# Recognizing a Helical Surface of a Sigma Factor with an Antibody Fv

An exposed helical surface that mixes nonpolar and charged side chains poses a double problem: a partner must cover the former closely without stranding the latter away from water. Here that surface belonged to an ECF-subfamily RNA polymerase sigma-70 factor from Paenibacillus, possibly a single domain of it, and the binder was an antibody Fv. All structures were computed rather than measured, so every effect on binding is a prediction.

Target sequence: MKRQTTEENLELQAFMKQQSPMTRLLIQLKYVEGYTIEEITEMTEMPLNTIKAKIDNTIKLFKQNRRGIM

Starting Fv: VH: DVQLQESGPGLVKPSQSLSLTCSVTGYSITSGYFWSWIRQFPGNKLEWMGYISYSGRTFFNPSLKSRFSITRDTSKNQFFLKLNSVTTEDTATYYCTRVVLEGIYFDFWGQGTSVTVSS VL: DIQLTQTTSSLSASLGDRVTISCRASQDYSNNINWYQQKPDGTVKLLIYYASNLHSGVPSRFTASGSGRDYSLAISNLEQEDIATYFCQQSYILPWTFGGGTKLEIK

The two are predicted to dock like this:
Amino acid sequence: MKRQTTEENLELQAFMKQQSPMTRLLIQLKYVEGYTIEEITEMTEMPLNTIKAKIDNTIKLFKQNRRGIM
Amino acid sequence: DVQLQESGPGLVKPSQSLSLTCSVTGYSITSGYFWSWIRQFPGNKLEWMGYISYSGRTFFNPSLKSRFSITRDTSKNQFFLKLNSVTTEDTATYYCTRVVLEGIYFDFWGQGTSVTVSS
Amino acid sequence: DIQLTQTTSSLSASLGDRVTISCRASQDYSNNINWYQQKPDGTVKLLIYYASNLHSGVPSRFTASGSGRDYSLAISNLEQEDIATYFCQQSYILPWTFGGGTKLEIK
């Protein structure tokens, strides 16, 4: 079983603070609470494609930031 | 102007269900926004409980799930809180509120209704 | 852990004064802080959303600022109707939580 390091948790927190309130909510619903994209669209009334795009772009930017060490 | 008003019993016995109504005027609960319940315990602590959306979908505070439901009657422009198997720890003033989810804030509140859970 | 602390539970001030109410977050909430006024009769109104935006109809003598973990609500030129309890609320991470409140009294 893998555990996140304290450094990885701090990096995620720093990255998430740069995101809009809605984007943070979407990530929390998907990855912390475990909801499907279909459930999230119902909970937030946001179009499914918009949710998917925001989540995918956020994950991409997070991976880029980790590599860049900022 | 949008107004919200809570109603329901002020006294409920332990193990019974608490049922509250929020009546909304000045805006249709099916036209937009998210319609929420917040409670305030003795000592001022506020706790967001959950919401029902303008299309009838619900979302609950993850820390509180499995003890209550939020429903609505769109013909009366009302939404409801039902909390099952209450204990004295559910004694609080209950507020209904409107949520602006994009910015995540509660822009209109009802007057609040006091509920005491006591034998 | 997700906590908002309003360490001052009660304040007294005179009419015309300026007061500042503090809210300290357990982590950097990146300006995701809202402020509410609860009058003695229990009515609650939104004052400030997203750290510094004044809600419609709120007098301009209410201002708010902060960053990182430290946020504040300032009320200038205190008036009698400002007797209330003031709450901060974080919208950064679920569950959305409130501070414990600061009661303002006019002496």

The prefixes H: and L: mark the binder's heavy and light chains, each numbered sequentially, and unprefixed residues belong to the target. Each variant was built on the parent sequence, the best design up to that point.

## H:E102L and L:W96I

Relative to the parent sequence, H:E102L with L:W96I was predicted to be highly detrimental to binding. H:Glu102 in CDR-H3 had only grazed Pro21 and Met22, while L:Trp96 in CDR-L3 had rested against Leu25. Losing the broad indole may have uncovered that leucine, but the variant could not be placed reliably, and neither change could be blamed alone.

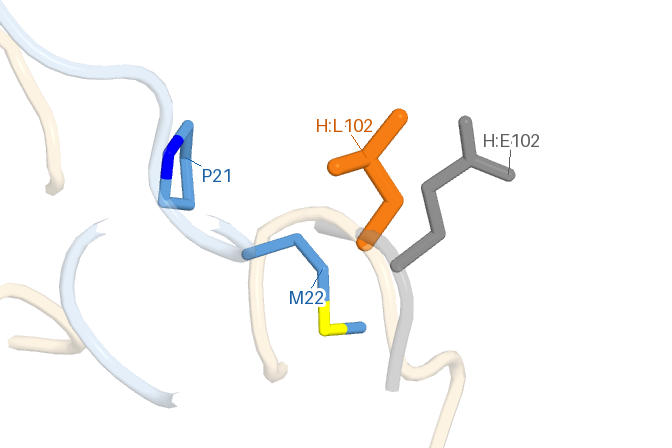
H:E102L, laid onto the parent's pose, is shown near Pro21 and Met22, with the old side chain gray, the new one orange and target residues blue. Each close-up shows one of several predicted models, with close polar atoms joined by dashes; the text goes by what most predictions agree on, which may be fewer bonds.

## H:L101Q and L:D28Y

Under H:L101Q and L:D28Y, the modelled interface became weaker. H:Leu101 in CDR-H3 had lain against Met22, Leu25 and Thr44, and L:Asp28 in CDR-L1 had formed a salt bridge with Lys17. The new binding geometry was uncertain, but either a polar amide in a largely nonpolar patch or the missing charge could have been costly.

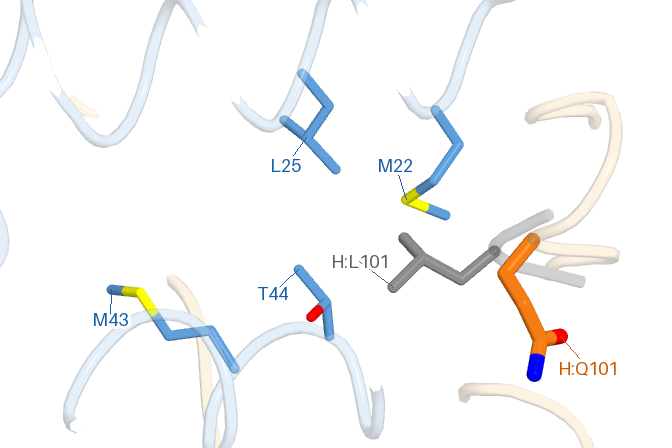
H:L101Q is shown with Met22, Leu25, Met43 and Thr44.

## H:R57V and H:E102Y

With H:R57V and H:E102Y, the Fv ranked below its parent in predicted binding. Valine could not reproduce the salt bridge from H:Arg57 in CDR-H2 to Glu42, and tyrosine brought a bulky ring to a position bordering Pro21 and Met22. No dependable arrangement of the complex emerged, leaving the cause unresolved.

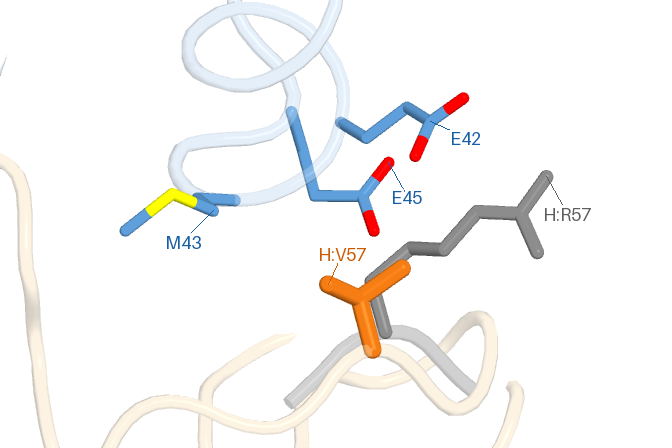
H:R57V is shown with Glu42, Met43 and Glu45.

## H:F59L and L:N32T

The variant with H:F59L and L:N32T was predicted to outbind its parent, and both changes were carried forward. H:Phe59 in CDR-H2 had touched Leu29, Tyr35 and Met43, whereas leucine retained only Leu29. In CDR-L1, L:Asn32 had hydrogen-bonded to Arg24, whereas threonine merely brushed Pro21 and Arg24. The backbone hydrogen bond from L:Tyr92 to Gln28 also disappeared. These losses did not explain the gain, which could not be assigned to either change.

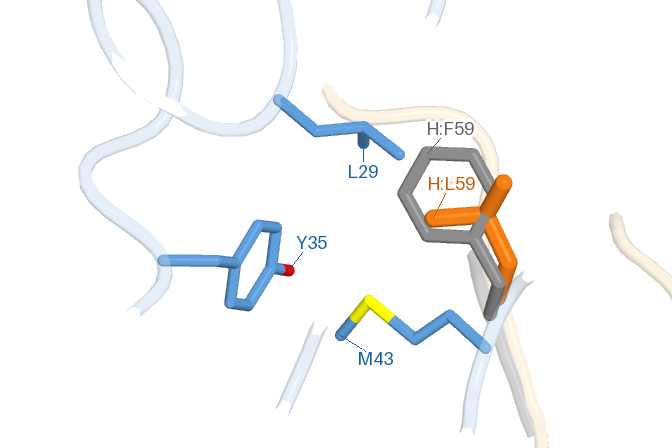
H:F59L is shown with Leu29, Tyr35 and Met43.

## H:S55E and L:Y92L

H:S55E and L:Y92L together undermined the computed interaction. H:Ser55 in CDR-H2 had hydrogen-bonded to Glu45; glutamate lost that bonding and set like charges side by side. In CDR-L3, leucine kept the contact of L:Tyr92 with Arg24 but not with Lys17. H:Arg57 switched its salt bridge from Glu42 to Glu45, H:Leu59 moved from Leu29 to Met43, and L:Ser30 lost its hydrogen bond to the Lys17 backbone. Either change could have unsettled the fit.

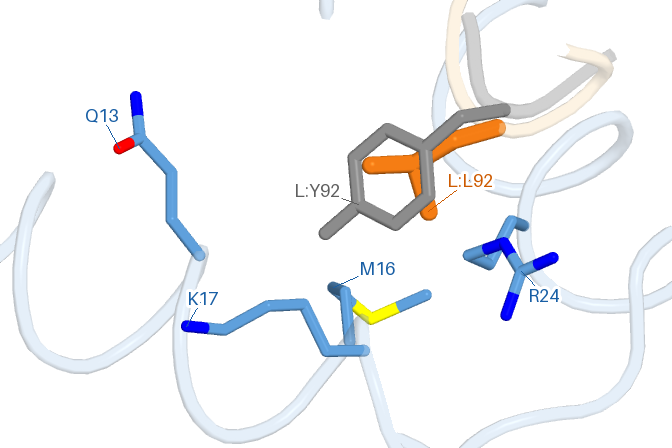
L:Y92L is shown with Gln13, Met16, Lys17 and Arg24.

## H:S31G and H:I104V

The combination of H:S31G and H:I104V was predicted to harm binding. Neither residue at H:31, in CDR-H1, engaged the target steadily. H:Ile104 in CDR-H3 had covered Pro21 and Leu25, and valine, shorter by one carbon, held neither. Insufficient reach was a plausible cause, although added flexibility from glycine could not be excluded.

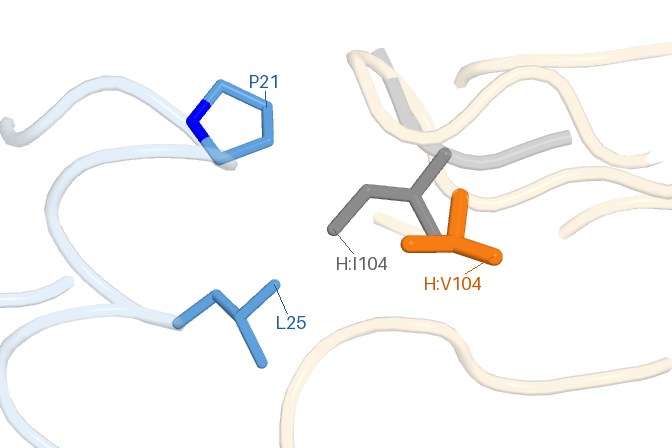
H:I104V is shown with Pro21 and Leu25.

## H:G103L

Under H:G103L, the modelled interface became stronger, and the change joined the parent sequence. Glycine at this CDR-H3 position had made no lasting target contact, whereas leucine settled against Pro21. A proline ring presents a nonpolar face, so the gain probably came from shielding more of it from water.

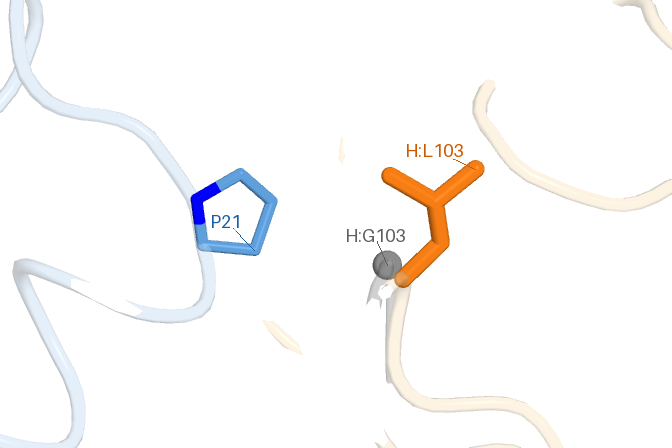
H:G103L is shown with Pro21.

## L:T32Y

With L:T32Y, the Fv fell far below its parent in predicted binding. L:Thr32 had by then come to rest against Pro21. Tyrosine touched both Pro21 and Arg24, but L:Tyr50 lost Pro21 and H:Leu59 lost Leu29. The large ring apparently disturbed the seating of both chains, showing how a local gain in contact can cost the whole interface.

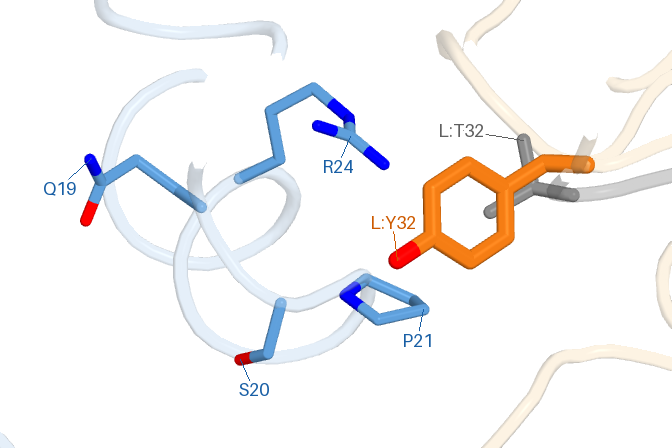
L:T32Y is shown with Gln19, Ser20, Pro21 and Arg24.

## H:L101G

The variant with H:L101G was predicted to underperform its parent by a wide margin. Leucine had bridged Met22, Leu25 and Thr44, while glycine scarcely reached Met22. H:Glu102 gained hydrogen bonds to Ser20 and the Met22 backbone, and H:Leu59 reached Leu25, but these evidently could not replace the lost nonpolar bulk.

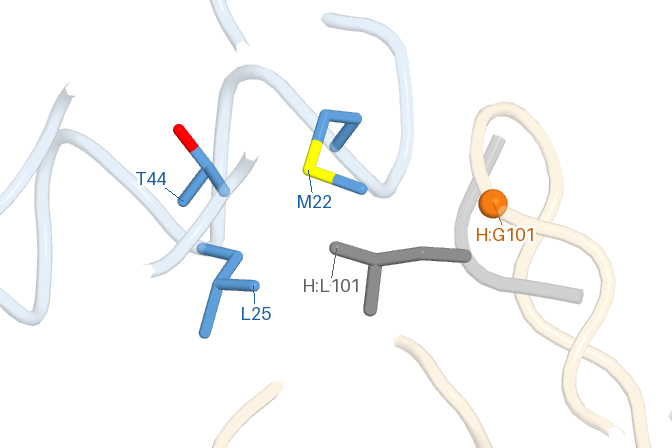
H:L101G is shown with Met22, Leu25 and Thr44.

## L:Q27L

L:Q27L left the computed interaction essentially undisturbed and was not retained. L:Gln27 in CDR-L1 had only skimmed Gln13, and leucine found no steady partner. Added hydrophobicity presumably offered little at the rim, with nothing to bury it against.

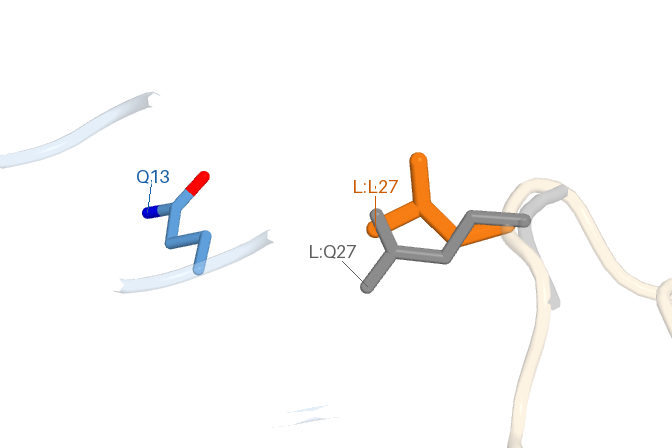
L:Q27L is shown with Gln13.

## H:L101I and L:N53K

H:L101I with L:N53K was predicted to be detrimental to binding. Position L:53 in CDR-L2 stayed clear of the target, while isoleucine at H:101 kept Met22 but lost Leu25 and Thr44. H:Arg57 gained hydrogen bonds to the backbone of Thr41 and Thr44, but H:Phe34 lost Thr44, L:Tyr50 lost Pro21, and H:Leu59 traded Leu29 for Met43. Branching nearer the backbone may have fitted poorly, although the lysine's effect was not separated.

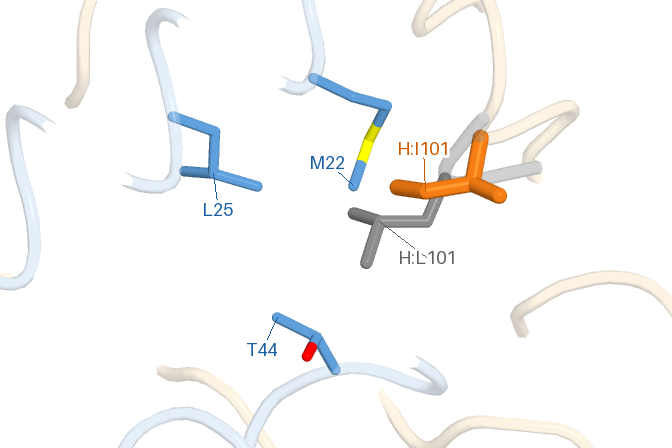
H:L101I is shown with Met22, Leu25 and Thr44.

## H:Y54L and L:S30R

Under H:Y54L and L:S30R, the modelled interface weakened. Leucine in CDR-H2 preserved the contact of H:Tyr54 with Glu45 and added a hydrogen bond from its backbone. Arginine in CDR-L1, like serine, touched Lys17 and bonded to its backbone. H:Ser53 and H:Ser55 even gained hydrogen bonds to the Glu42 backbone. The contacts thus did not explain the decline, though repulsion between arginine and Lys17 was one possibility.

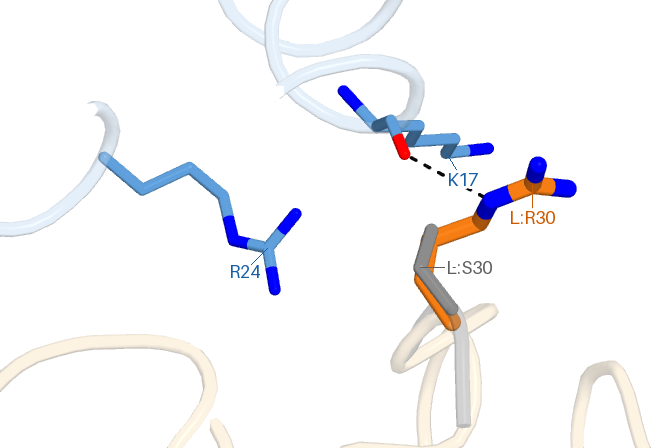
L:S30R is shown with Lys17 and Arg24.

## H:R57H and H:T58E

With H:R57H and H:T58E, the Fv ranked above its parent in predicted binding, and both CDR-H2 changes were kept. Histidine still lay against Glu42, without arginine's salt bridge, and position H:58 remained at the fringe of Met43. No new contact accounted for the gain. A compact ring may have been easier to seat than flexible arginine, but the pair did not establish this.

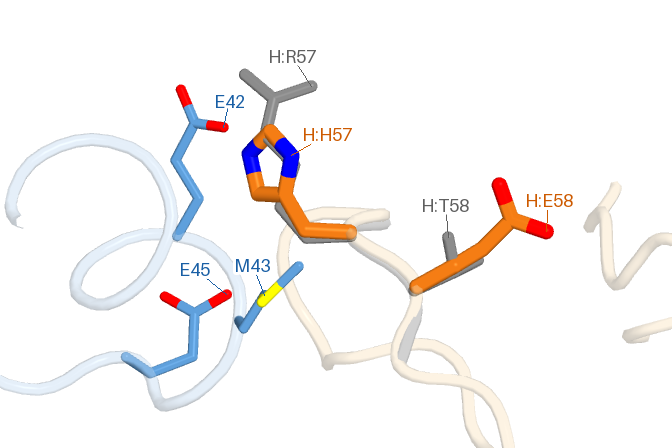
H:R57H and H:T58E are shown with Glu42, Met43 and Glu45.

## H:L59S

The variant with H:L59S was predicted to bind far less well than its parent. H:Leu59 had been nestled against Leu29 and Met43, and with serine the complex could no longer be modelled with confidence. Since both phenylalanine and leucine had served here, the patch seemed to require a sizeable nonpolar group.

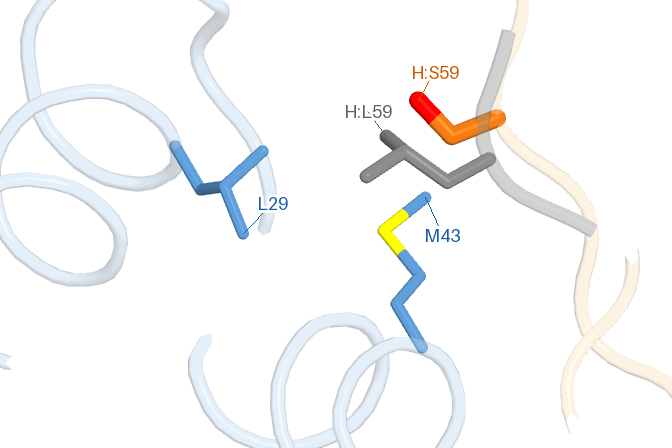
H:L59S, laid onto the parent's pose, is shown with Leu29 and Met43.

## H:E58T and H:V99L

H:E58T and H:V99L left the computed interaction about as it was, and the parent stood. The restored threonine grazed Met43 as glutamate had, position H:99 in CDR-H3 stayed off the target, and H:Tyr51 gained a side-by-side contact with Met43. H:Glu58 appeared dispensable, unless the changes offset each other.

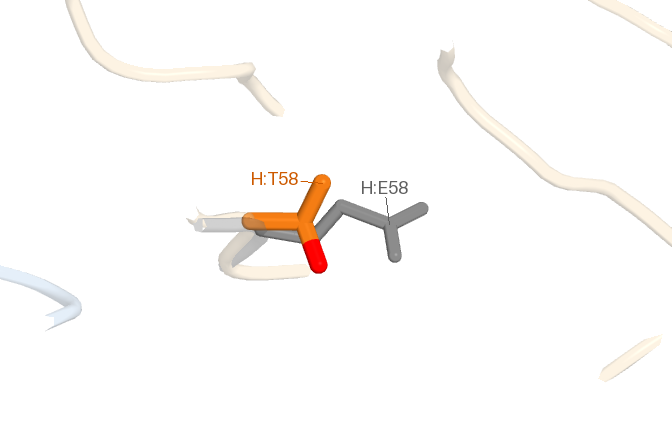
H:E58T is shown with no target residue close enough to be drawn.

## H:S55G

H:S55G was predicted to be neutral for binding and was not adopted. Glycine lost the serine hydroxyl's hydrogen bond to Glu45 but kept the one from the backbone, while H:His57 gained its own bond to Glu45. The carboxylate apparently accepted a substitute donor.

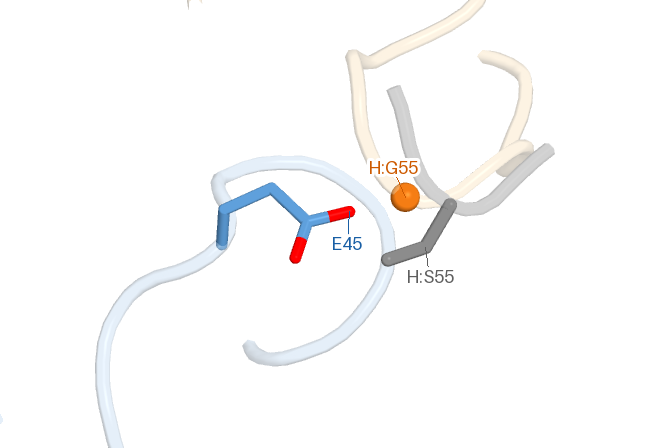
H:S55G is shown with Glu45.

## L:S30G

Under L:S30G, the modelled interface became neither stronger nor weaker, and serine was retained. L:Ser30 had leaned on Lys17, which glycine hardly touched. That small contact evidently contributed little, perhaps because L:Asp28 and L:Tyr92 also engaged the lysine.

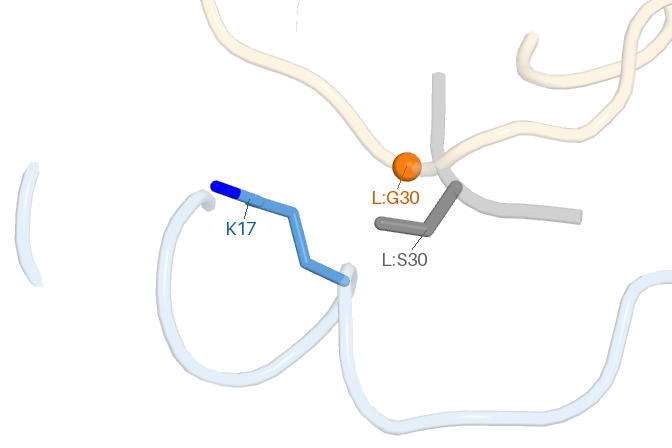
L:S30G is shown with Lys17.

## H:V99L

With H:V99L alone, the Fv ranked alongside its parent in predicted binding, and the change was not kept. Neither side chain held a target contact. This made it less likely that H:V99L had masked an effect of H:E58T, and pointed indirectly to H:His57 as the source of the gain from H:R57H and H:T58E.

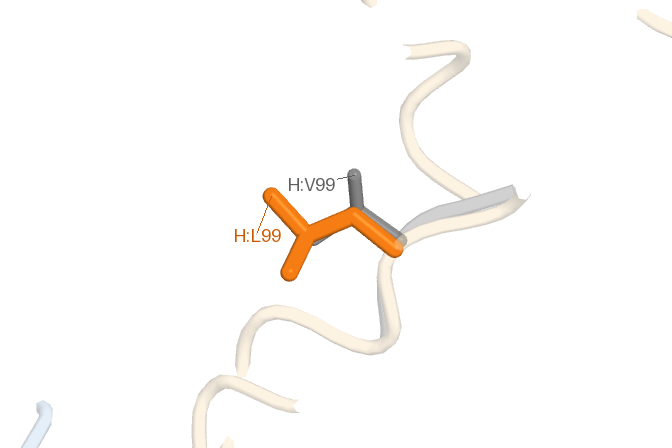
H:V99L is shown with no target residue close enough to be drawn.

## The resulting Fv

The best design carried H:R57H, H:T58E, H:F59L, H:G103L and L:N32T. It was predicted to bind far better than the starting Fv, and its interface was modelled with confidence.

Final Fv: VH: DVQLQESGPGLVKPSQSLSLTCSVTGYSITSGYFWSWIRQFPGNKLEWMGYISYSGHELFNPSLKSRFSITRDTSKNQFFLKLNSVTTEDTATYYCTRVVLELIYFDFWGQGTSVTVSS VL: DIQLTQTTSSLSASLGDRVTISCRASQDYSNTINWYQQKPDGTVKLLIYYASNLHSGVPSRFTASGSGRDYSLAISNLEQEDIATYFCQQSYILPWTFGGGTKLEIK

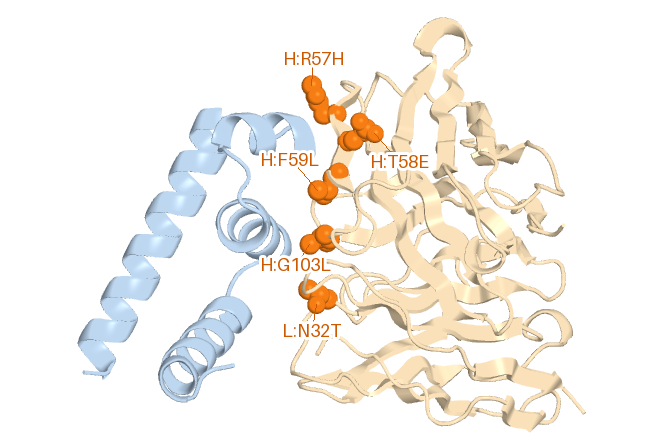
The final complex is shown with the target pale blue, the binder pale orange and the side chains that differ from the start as orange spheres.

## What the target asked of a binder

Above all, the predictions favored well-fitted nonpolar side chains. Leucine at H:101 spanned Met22, Leu25 and Thr44, leucine at H:103 covered Pro21, and leucine at H:59 met Leu29 and Met43. H:Ile104, L:Leu94, L:Trp96 and L:Tyr50 completed the cover over Pro21 and Leu25, although none was tested alone.

Polar partners surrounded this core in the final model. Glu45 took hydrogen bonds from H:Ser53 and H:Ser55, Lys17 paired with L:Asp28 and L:Tyr92, Gln28 bonded to the L:Leu94 backbone, and Glu33 formed a salt bridge with framework H:Lys65. Beside Glu42, histidine at H:57 served without a salt bridge. Positions L:27, H:58 and H:99 tolerated the substitutions tried, and H:55 and L:30 accepted glycine.

The predictions most clearly disfavored stripping the nonpolar bulk from H:59 or H:101, and replacing the compact threonine at L:32 with tyrosine. Paired changes also suggested avoiding smaller side chains at H:104 or L:96, isoleucine or glutamine at H:101, and like charges beside Glu45 or Lys17.